The target is an MmcQ/YjbR family DNA-binding protein: MNAKDFRRIALRMEGAEEGSHMGAVDFRVGGRIFATLAHEKEGYGNLMLTPEQQAAFVAELPEVFLPVHGGWGKNGATHVRLAIVTEDVLEGALRTAWKLRIEKSSKTGKKVSMKKGGLRKARTRQKPMMDCLP

The starting binder is a nanobody (VHH): DVQLVESGGGLVQPGGSLRLSCAASGDTSKVAFMGWYRQAPGKQRELVATINQKGSALYADSVKGRFTISRDNAKNTVYLQMNSLRPEDTAVYYCNALRFLGALDPRRYWGQGTLVTVSS

The predicted pose of the binder on its target:
């Protein structure tokens, strides 16, 4: 498979739309990214999975799947080896990532960072980790 | 079901070469990957090399440049050419076939294993 195949199959998902972020192709449903081609030059497509789904995919199919390096990988972002993957496997994996984004019952922990006004002048300056997607 | 028969293991000196063969029979039409895993005593089984139906190969970092996997589609056979063998390559080598019954429904089939010993 190649990047054109990845794109074709990603766009088969109901409501999927192609976009871009920082010069890399992404695929969205309901405004949420479920897949990208940010690592196409390395021969990878990227899937936005949970850490649990990533672990299962990597354990079952280490020939095909590996974690993205760094914090994105710790959050479940997963490479697919485009040169090796078959169409059936790729479609199933893309559908898994897509389904995660359309399920509103997916309960993210509601740890609301409450901005409470206080007398402390604390300047915590840190770049958002979300400037670059995998 | 898929049946796998390995051959070509043995004793070899460091720096030597061996060629492993694995012949597949049975329902081979949906075999997406064929390849080799190895297991040394006291270690977990690890992927060595795999090849898809189109001849695209993946290698473990520890064997890149020394091992070559190839496939003869007419014979349903994969080969592992092992060159520049090291004592660390000593293991039982298992042929593996990965068959899909559906999207993300993988089935793995294993040979009985062939022993490779690299020792002076």
């Amino acid at each position: 498979m190649n990047a054109k195949d990845f794109r074709r199959i990603a766009l088969r998902m109901e409501g999927a739309e192609e976009g871009s972020h920082m010069g890399a192709v992404d695929f969205r449903v309901g405004g949420r990214i479920f897949a990208t081609l940010a690592h196409e030059k390395e021969g990878y497509g990227n899937l936005m999975l949970t850490p649990e789904q990533q672990a299962a995919f990597v354990a079952e199919l280490p020939e095909v799947f590996l974690p993205v390096h760094g914090g994105w990988g710790k959050n479940g972002a997963t490479h697919v080896r485009l040169a090796i993957v078959t169409e059936d496997v790729l479609e199933g994996a893309l559908r898994t990532a897509w389904k995660l984004r359309i399920e509103k019952s997916s309960k993210t922990g509601k740890k609301v960072s409450m901005k409470k006004g206080g007398l402390r002048k604390a300047r915590t300056r840190q770049k958002p980790m979300m400037d670059c997607l995998p | 079901d898929v049946q796998l028969v390995e051959s070509g293991g043995g004793l070899v000196q460091p720096g030597g070469s061996l060629r492993l063969s694995c012949a597949a029979s049975g329902d081979t039409s949906k075999v997406a990957f064929m390849g080799w895993y190895r297991q040394a005593p006291g270690k977990q089984r690890e992927l060595v090399a795999t090849i898809n139906q189109k001849g695209s190969a993946l290698y473990a970092d520890s064997v890149k440049g020394r091992f070559t996997i190839s496939r003869d589609n007419a014979k349903n056979t994969v080969y592992l050419q092992m060159n520049s063998l090291r004592p660390e390559d000593t293991a039982v080598y298992y042929c593996n076939a990965l068959r899909f019954l559906g999207a993300l429904d993988p089935r793995r089939y294993w040979g009985q294993g062939t022993l490779v010993t690299v020792s002076s």

The site spans two helical stretches of the target, around F57 and V89, and nearby loop and strand residues, including L61 to V64 and R81 to T86. It mixes hydrophobic side chains with the acidic E60, E63 and D88. At the start, binder F33 in CDR1 rests on target V64 and I84, CDR2 lies along target E63, R81, A83 and I84, and CDR3 covers target L61 and the helices. Numbering is sequential along each chain and follows no antibody scheme. All structures and binding outcomes here are computed predictions; none has been measured.

Trial 1 makes the replacements F33N/A57S/L104F and scores below the starting design. Binder F33 had packed against target V64 and I84, and binder L104 against target F57 and G92. The variant cannot be placed reliably. Losing an aromatic ring or crowding the helices could be responsible.

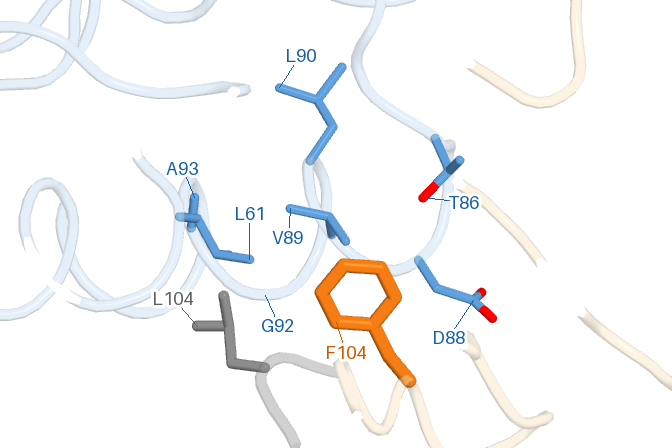
L104F overlaid on the earlier pose near target V89, G92 and A93, with the old side chain gray, the new one orange and target residues blue. The close-ups each come from a single predicted structure, whose polar contacts are dashed; a bond that most other predictions lack is treated as absent in the text.

Trial 2, A32T/T50H/F100V, is inferior by the score. Binder T50 had touched target E63, and binder F100 had covered target L61 and V89. No dependable pose emerges, so the contacts cannot show which replacement is at fault.

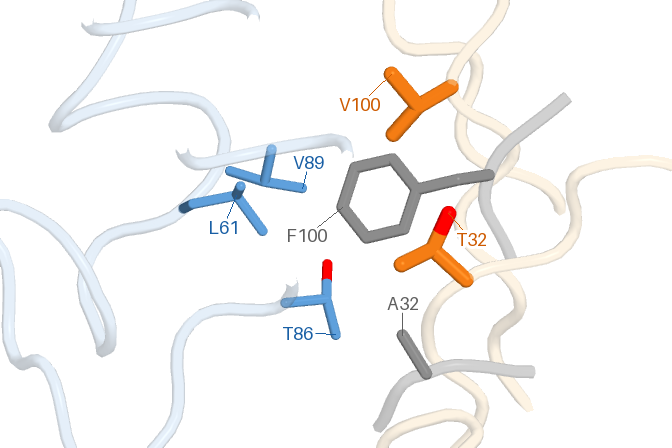
F100V and A32T with target L61, T86 and V89.

In trial 3, A32Y/N52L/R108K, the predicted effect is negative, and the pose is uncertain. Leucine lacks the amide with which binder N52 can hydrogen-bond to the backbone of target I84. Lysine keeps the charge of binder R108 but may not reproduce both its salt bridge to target E63 and its hydrogen bond to the target E60 backbone.

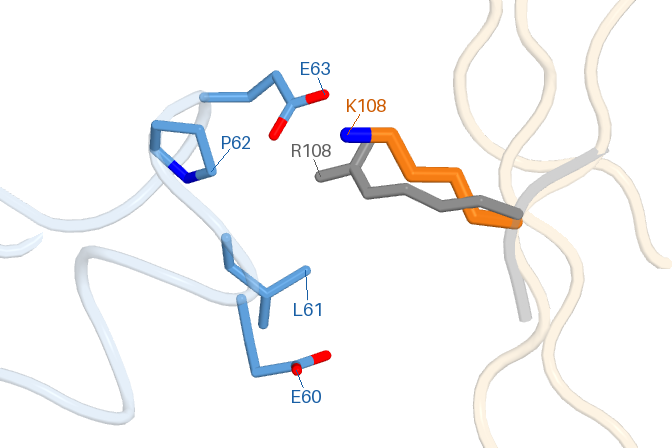
R108K overlaid on the earlier pose beside target E60 to E63.

Trial 4, T50P/L58D/F100P, is predicted to be harmful, and no convincing complex forms. Binder L58 had lain against target E63 and R81, where an aspartate might be repelled by the glutamate. The two prolines may also distort the binder's backbone.

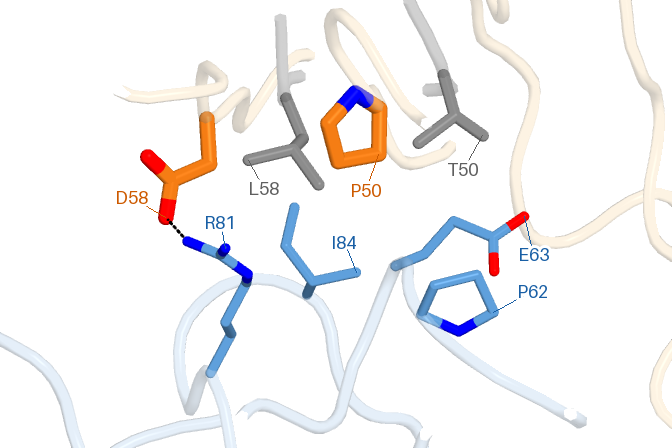
L58D and T50P with target P62, E63, R81 and I84.

With N52Q/A57I/L58V/A103G in trial 5, the modelled interface deteriorates. Lengthening the binder's amide at 52 could spoil its hydrogen bond to target I84, while valine at 58 has less reach toward target R81. Without a trustworthy pose, both remain guesses.

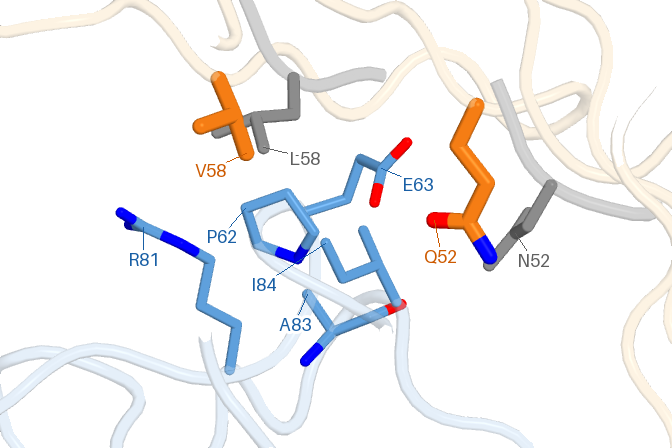
L58V and N52Q with target E63, R81, A83 and I84.

Trial 6, A32S/K54G/L58Y/F100V, scores about level with the starting design and is not kept. Binder Y58 retains the contact with target R81 but loses target E63, which the binder's framework L47 now touches. Binder V100 keeps target V89 and loses L61. In this combination, a smaller residue at 100 appears tolerable.

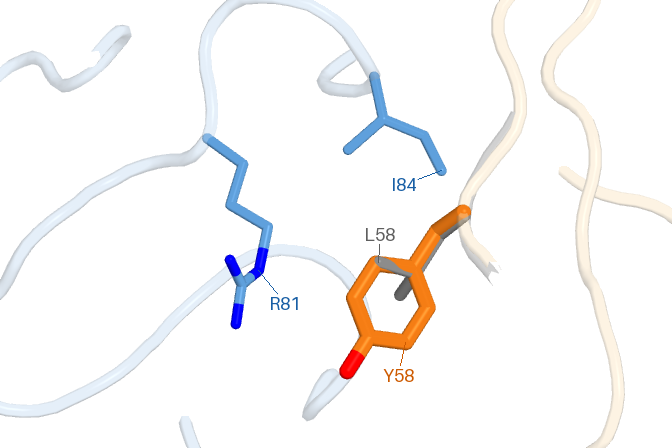
L58Y near target R81 and I84, with the old binder overlaid on the new pose.

Trial 7 makes the single replacement R108N and scores below the starting design. Binder R108 had linked the target's E60 backbone and E63 carboxylate; with asparagine, the binder has no reliable placement. This isolated change suggests that the acidic patch favors a long, positively charged hydrogen-bond donor.

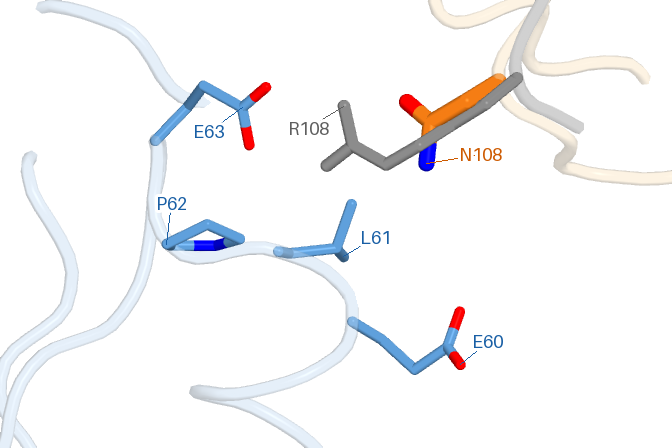
R108N overlaid on the earlier pose beside target E60 to E63.

Trial 8, F33L/L58P/F100L/R108E, has a negative predicted effect and leaves the pose unresolved. Glutamate puts a like charge where binder R108 had paired with target E63. Repulsion is plausible, although the loss of two aromatic rings and the new proline could also contribute.

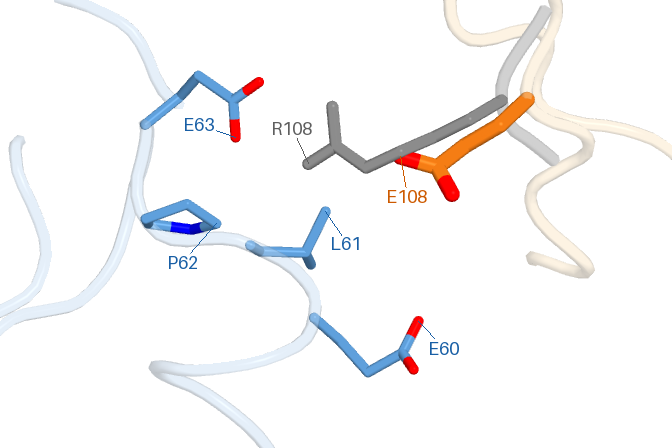
R108E overlaid on the earlier pose beside target E60 to E63.

Trial 9, F33Y, is superior by the score and becomes the running best. The ring keeps its packing against target V64 and I84, and the residue now also touches target T86 and hydrogen-bonds to the backbone of I84 and T86. The added hydroxyl probably satisfies polar groups at the edge of this hydrophobic patch. Elsewhere, binder L47 gains contact with target E63, and binder L104 with target A93.

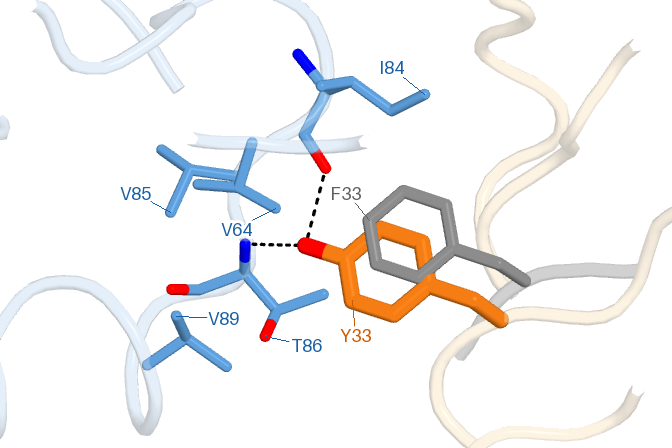
F33Y with target V64, I84, V85, T86 and V89.

Trial 10 adds A32S/S56G/A57T/L58Y, and the modelled interface improves, so all four are carried forward. Binder positions 32, 56 and 57 only graze the target, before and after. Binder Y58 packs against target R81 and I84, giving up leucine's contact with E63. Binder Y33 gains a hydrogen bond to the target T86 side chain, while binder L104 loses target A93. A subtle repositioning may explain the gain, but no single replacement can be credited.

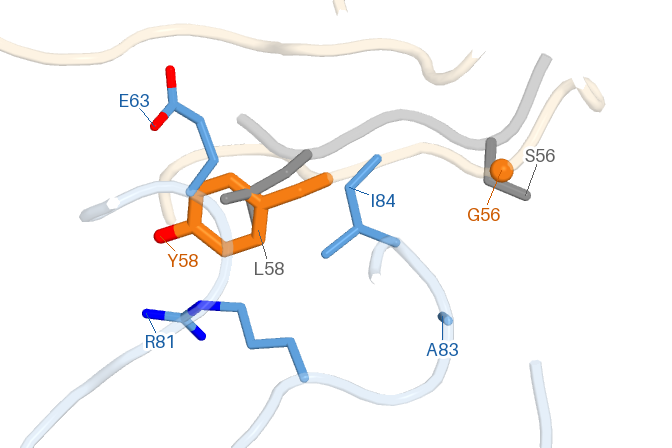
L58Y and S56G with target E63, R81, A83 and I84.

Trial 11, Y33V/G56K/Y58F/L104P, scores far below the running best and yields no credible pose. Valine cannot supply the hydrogen bonds from binder Y33 to target I84 and T86. Proline may also reshape CDR3 where binder L104 had met target F57 and G92.

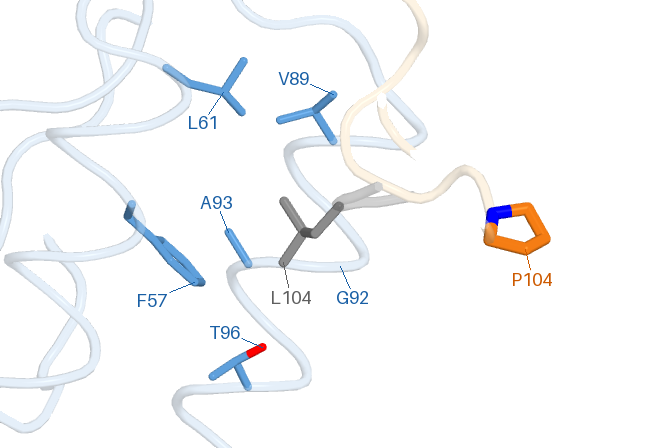
L104P overlaid on the earlier pose near target F57, L61, V89 and G92.

Trial 12, Y33F/G56T/L98V, is predicted to be very harmful. Binder F33 still contacts target V64 and I84 but loses the tyrosine's hydrogen bonds. Binder V98 only brushes target L61, against which leucine had packed. Binder T56 gains packing with target A83 and I84, while binder Y58 loses I84. Trial 9 makes the missing hydroxyl a likely contributor.

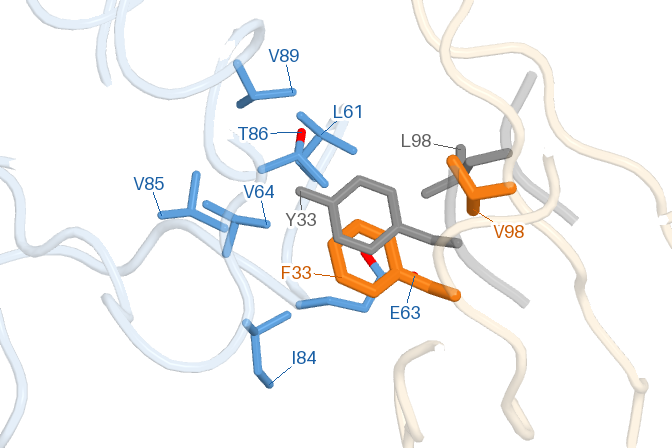
Y33F and L98V with target L61, E63, V64, I84 and T86.

Trial 13, L98I/A103V/P106T, scores above the running best and takes its place. Binder I98 keeps target L61 and adds E63. Binder V103 packs against target F57 and G92, where alanine had only skimmed D88 and V89. Binder T106 turns proline's faint contact with target E60 and L61 into packing, and hydrogen-bonds to E60 through both backbone and side chain. Proline has neither a backbone NH nor a hydroxyl, so threonine plausibly suits this glutamate better, though its share is not isolated. Binder L104 also shifts from target G92 to A56 and E60, and binder F100 from target L61 to D88.

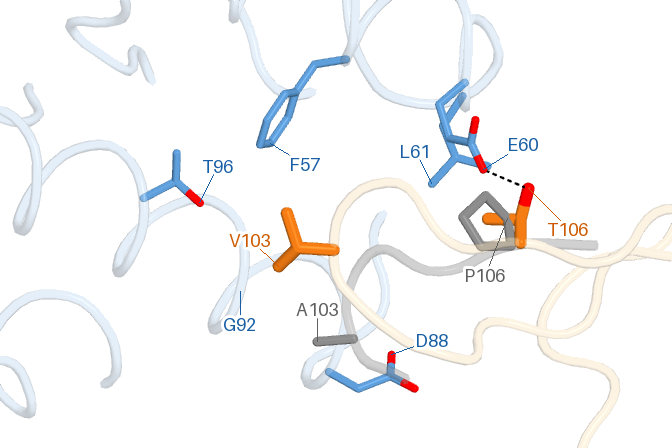
P106T and A103V with target F57, E60, L61 and G92.

Trial 14, T50R/Y58Q/L104R, is far inferior by the score, with no reliable pose. Binder T50 and Y58 had both packed against target I84, and binder L104 against target A56, F57 and E60. Long polar or charged side chains may fit these surfaces poorly, even with acidic residues nearby.

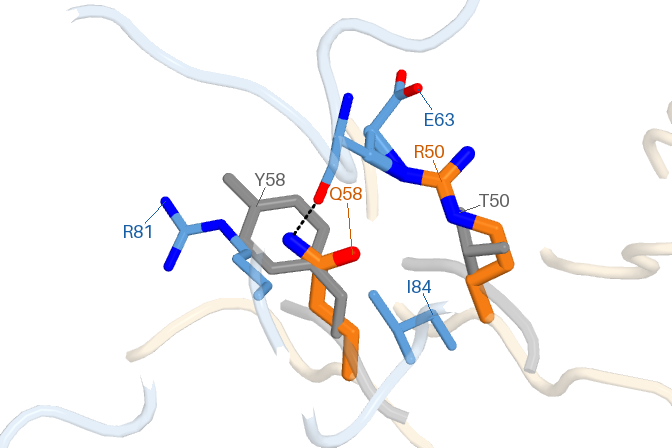
Y58Q and T50R with target E63, R81 and I84.

In trial 15, F100L, the modelled interface deteriorates. Leucine retains target V89 but loses the ring's contact with target D88. Phenylalanine seems to cover this helix better in the present arrangement of CDR3, although trial 6 cautions against assuming that a ring is always required.

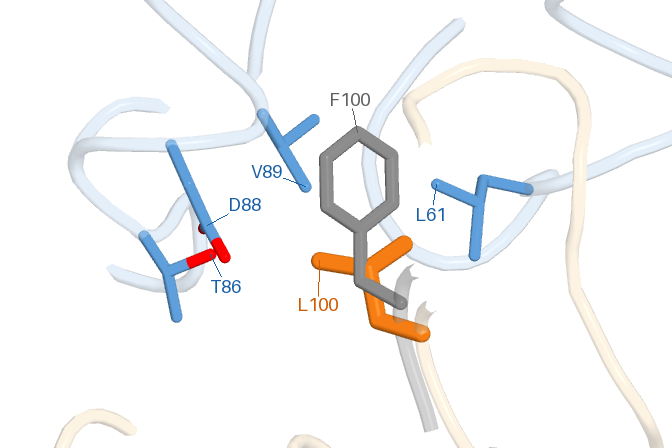
F100L with target L61, T86, D88 and V89.

The overall best is the design from trial 13, which scores far above the start and has a confidently predicted interface. It carries A32S/F33Y/S56G/A57T/L58Y/L98I/A103V/P106T.

Its sequence is: DVQLVESGGGLVQPGGSLRLSCAASGDTSKVSYMGWYRQAPGKQRELVATINQKGGTYYADSVKGRFTISRDNAKNTVYLQMNSLRPEDTAVYYCNAIRFLGVLDTRRYWGQGTLVTVSS

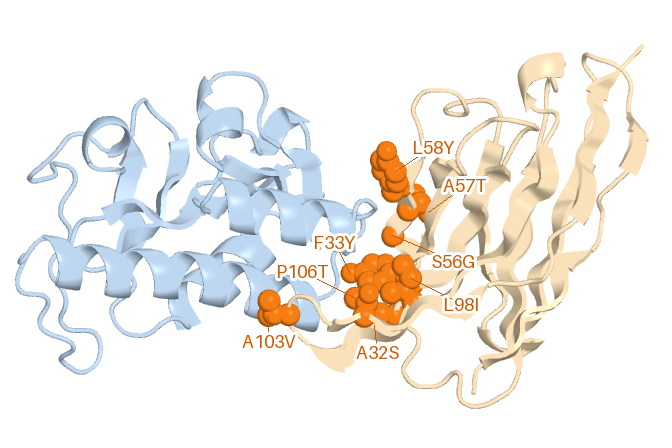
The whole final complex, with the target pale blue, the binder pale orange and side chains that differ from the start as orange spheres.

Against this target, the predictions favor hydrophobic packing edged with well-placed hydrogen bonds. Single replacements give the clearest evidence: tyrosine at binder position 33 to cover target V64 and I84 and bond to T86, arginine at 108 for target E60 and E63, and phenylalanine over leucine at 100 for target D88 and V89.

Grouped replacements support, less directly, hydrophobic binder residues I98, V103 and L104 around target L61 and F57, a hydrogen-bond donor such as T106 facing target E60, and an aromatic Y58 against target R81. The modelled interface also retains binder Y37, L47 and the small T50 around target E63, and binder N52 at the backbone of target I84. The predictions argue against removing the hydroxyl at binder position 33 or the arginine at 108. More tentatively, they disfavor prolines at 50, 58, 100 or 104 and charged side chains at the packing positions 50, 58 and 104.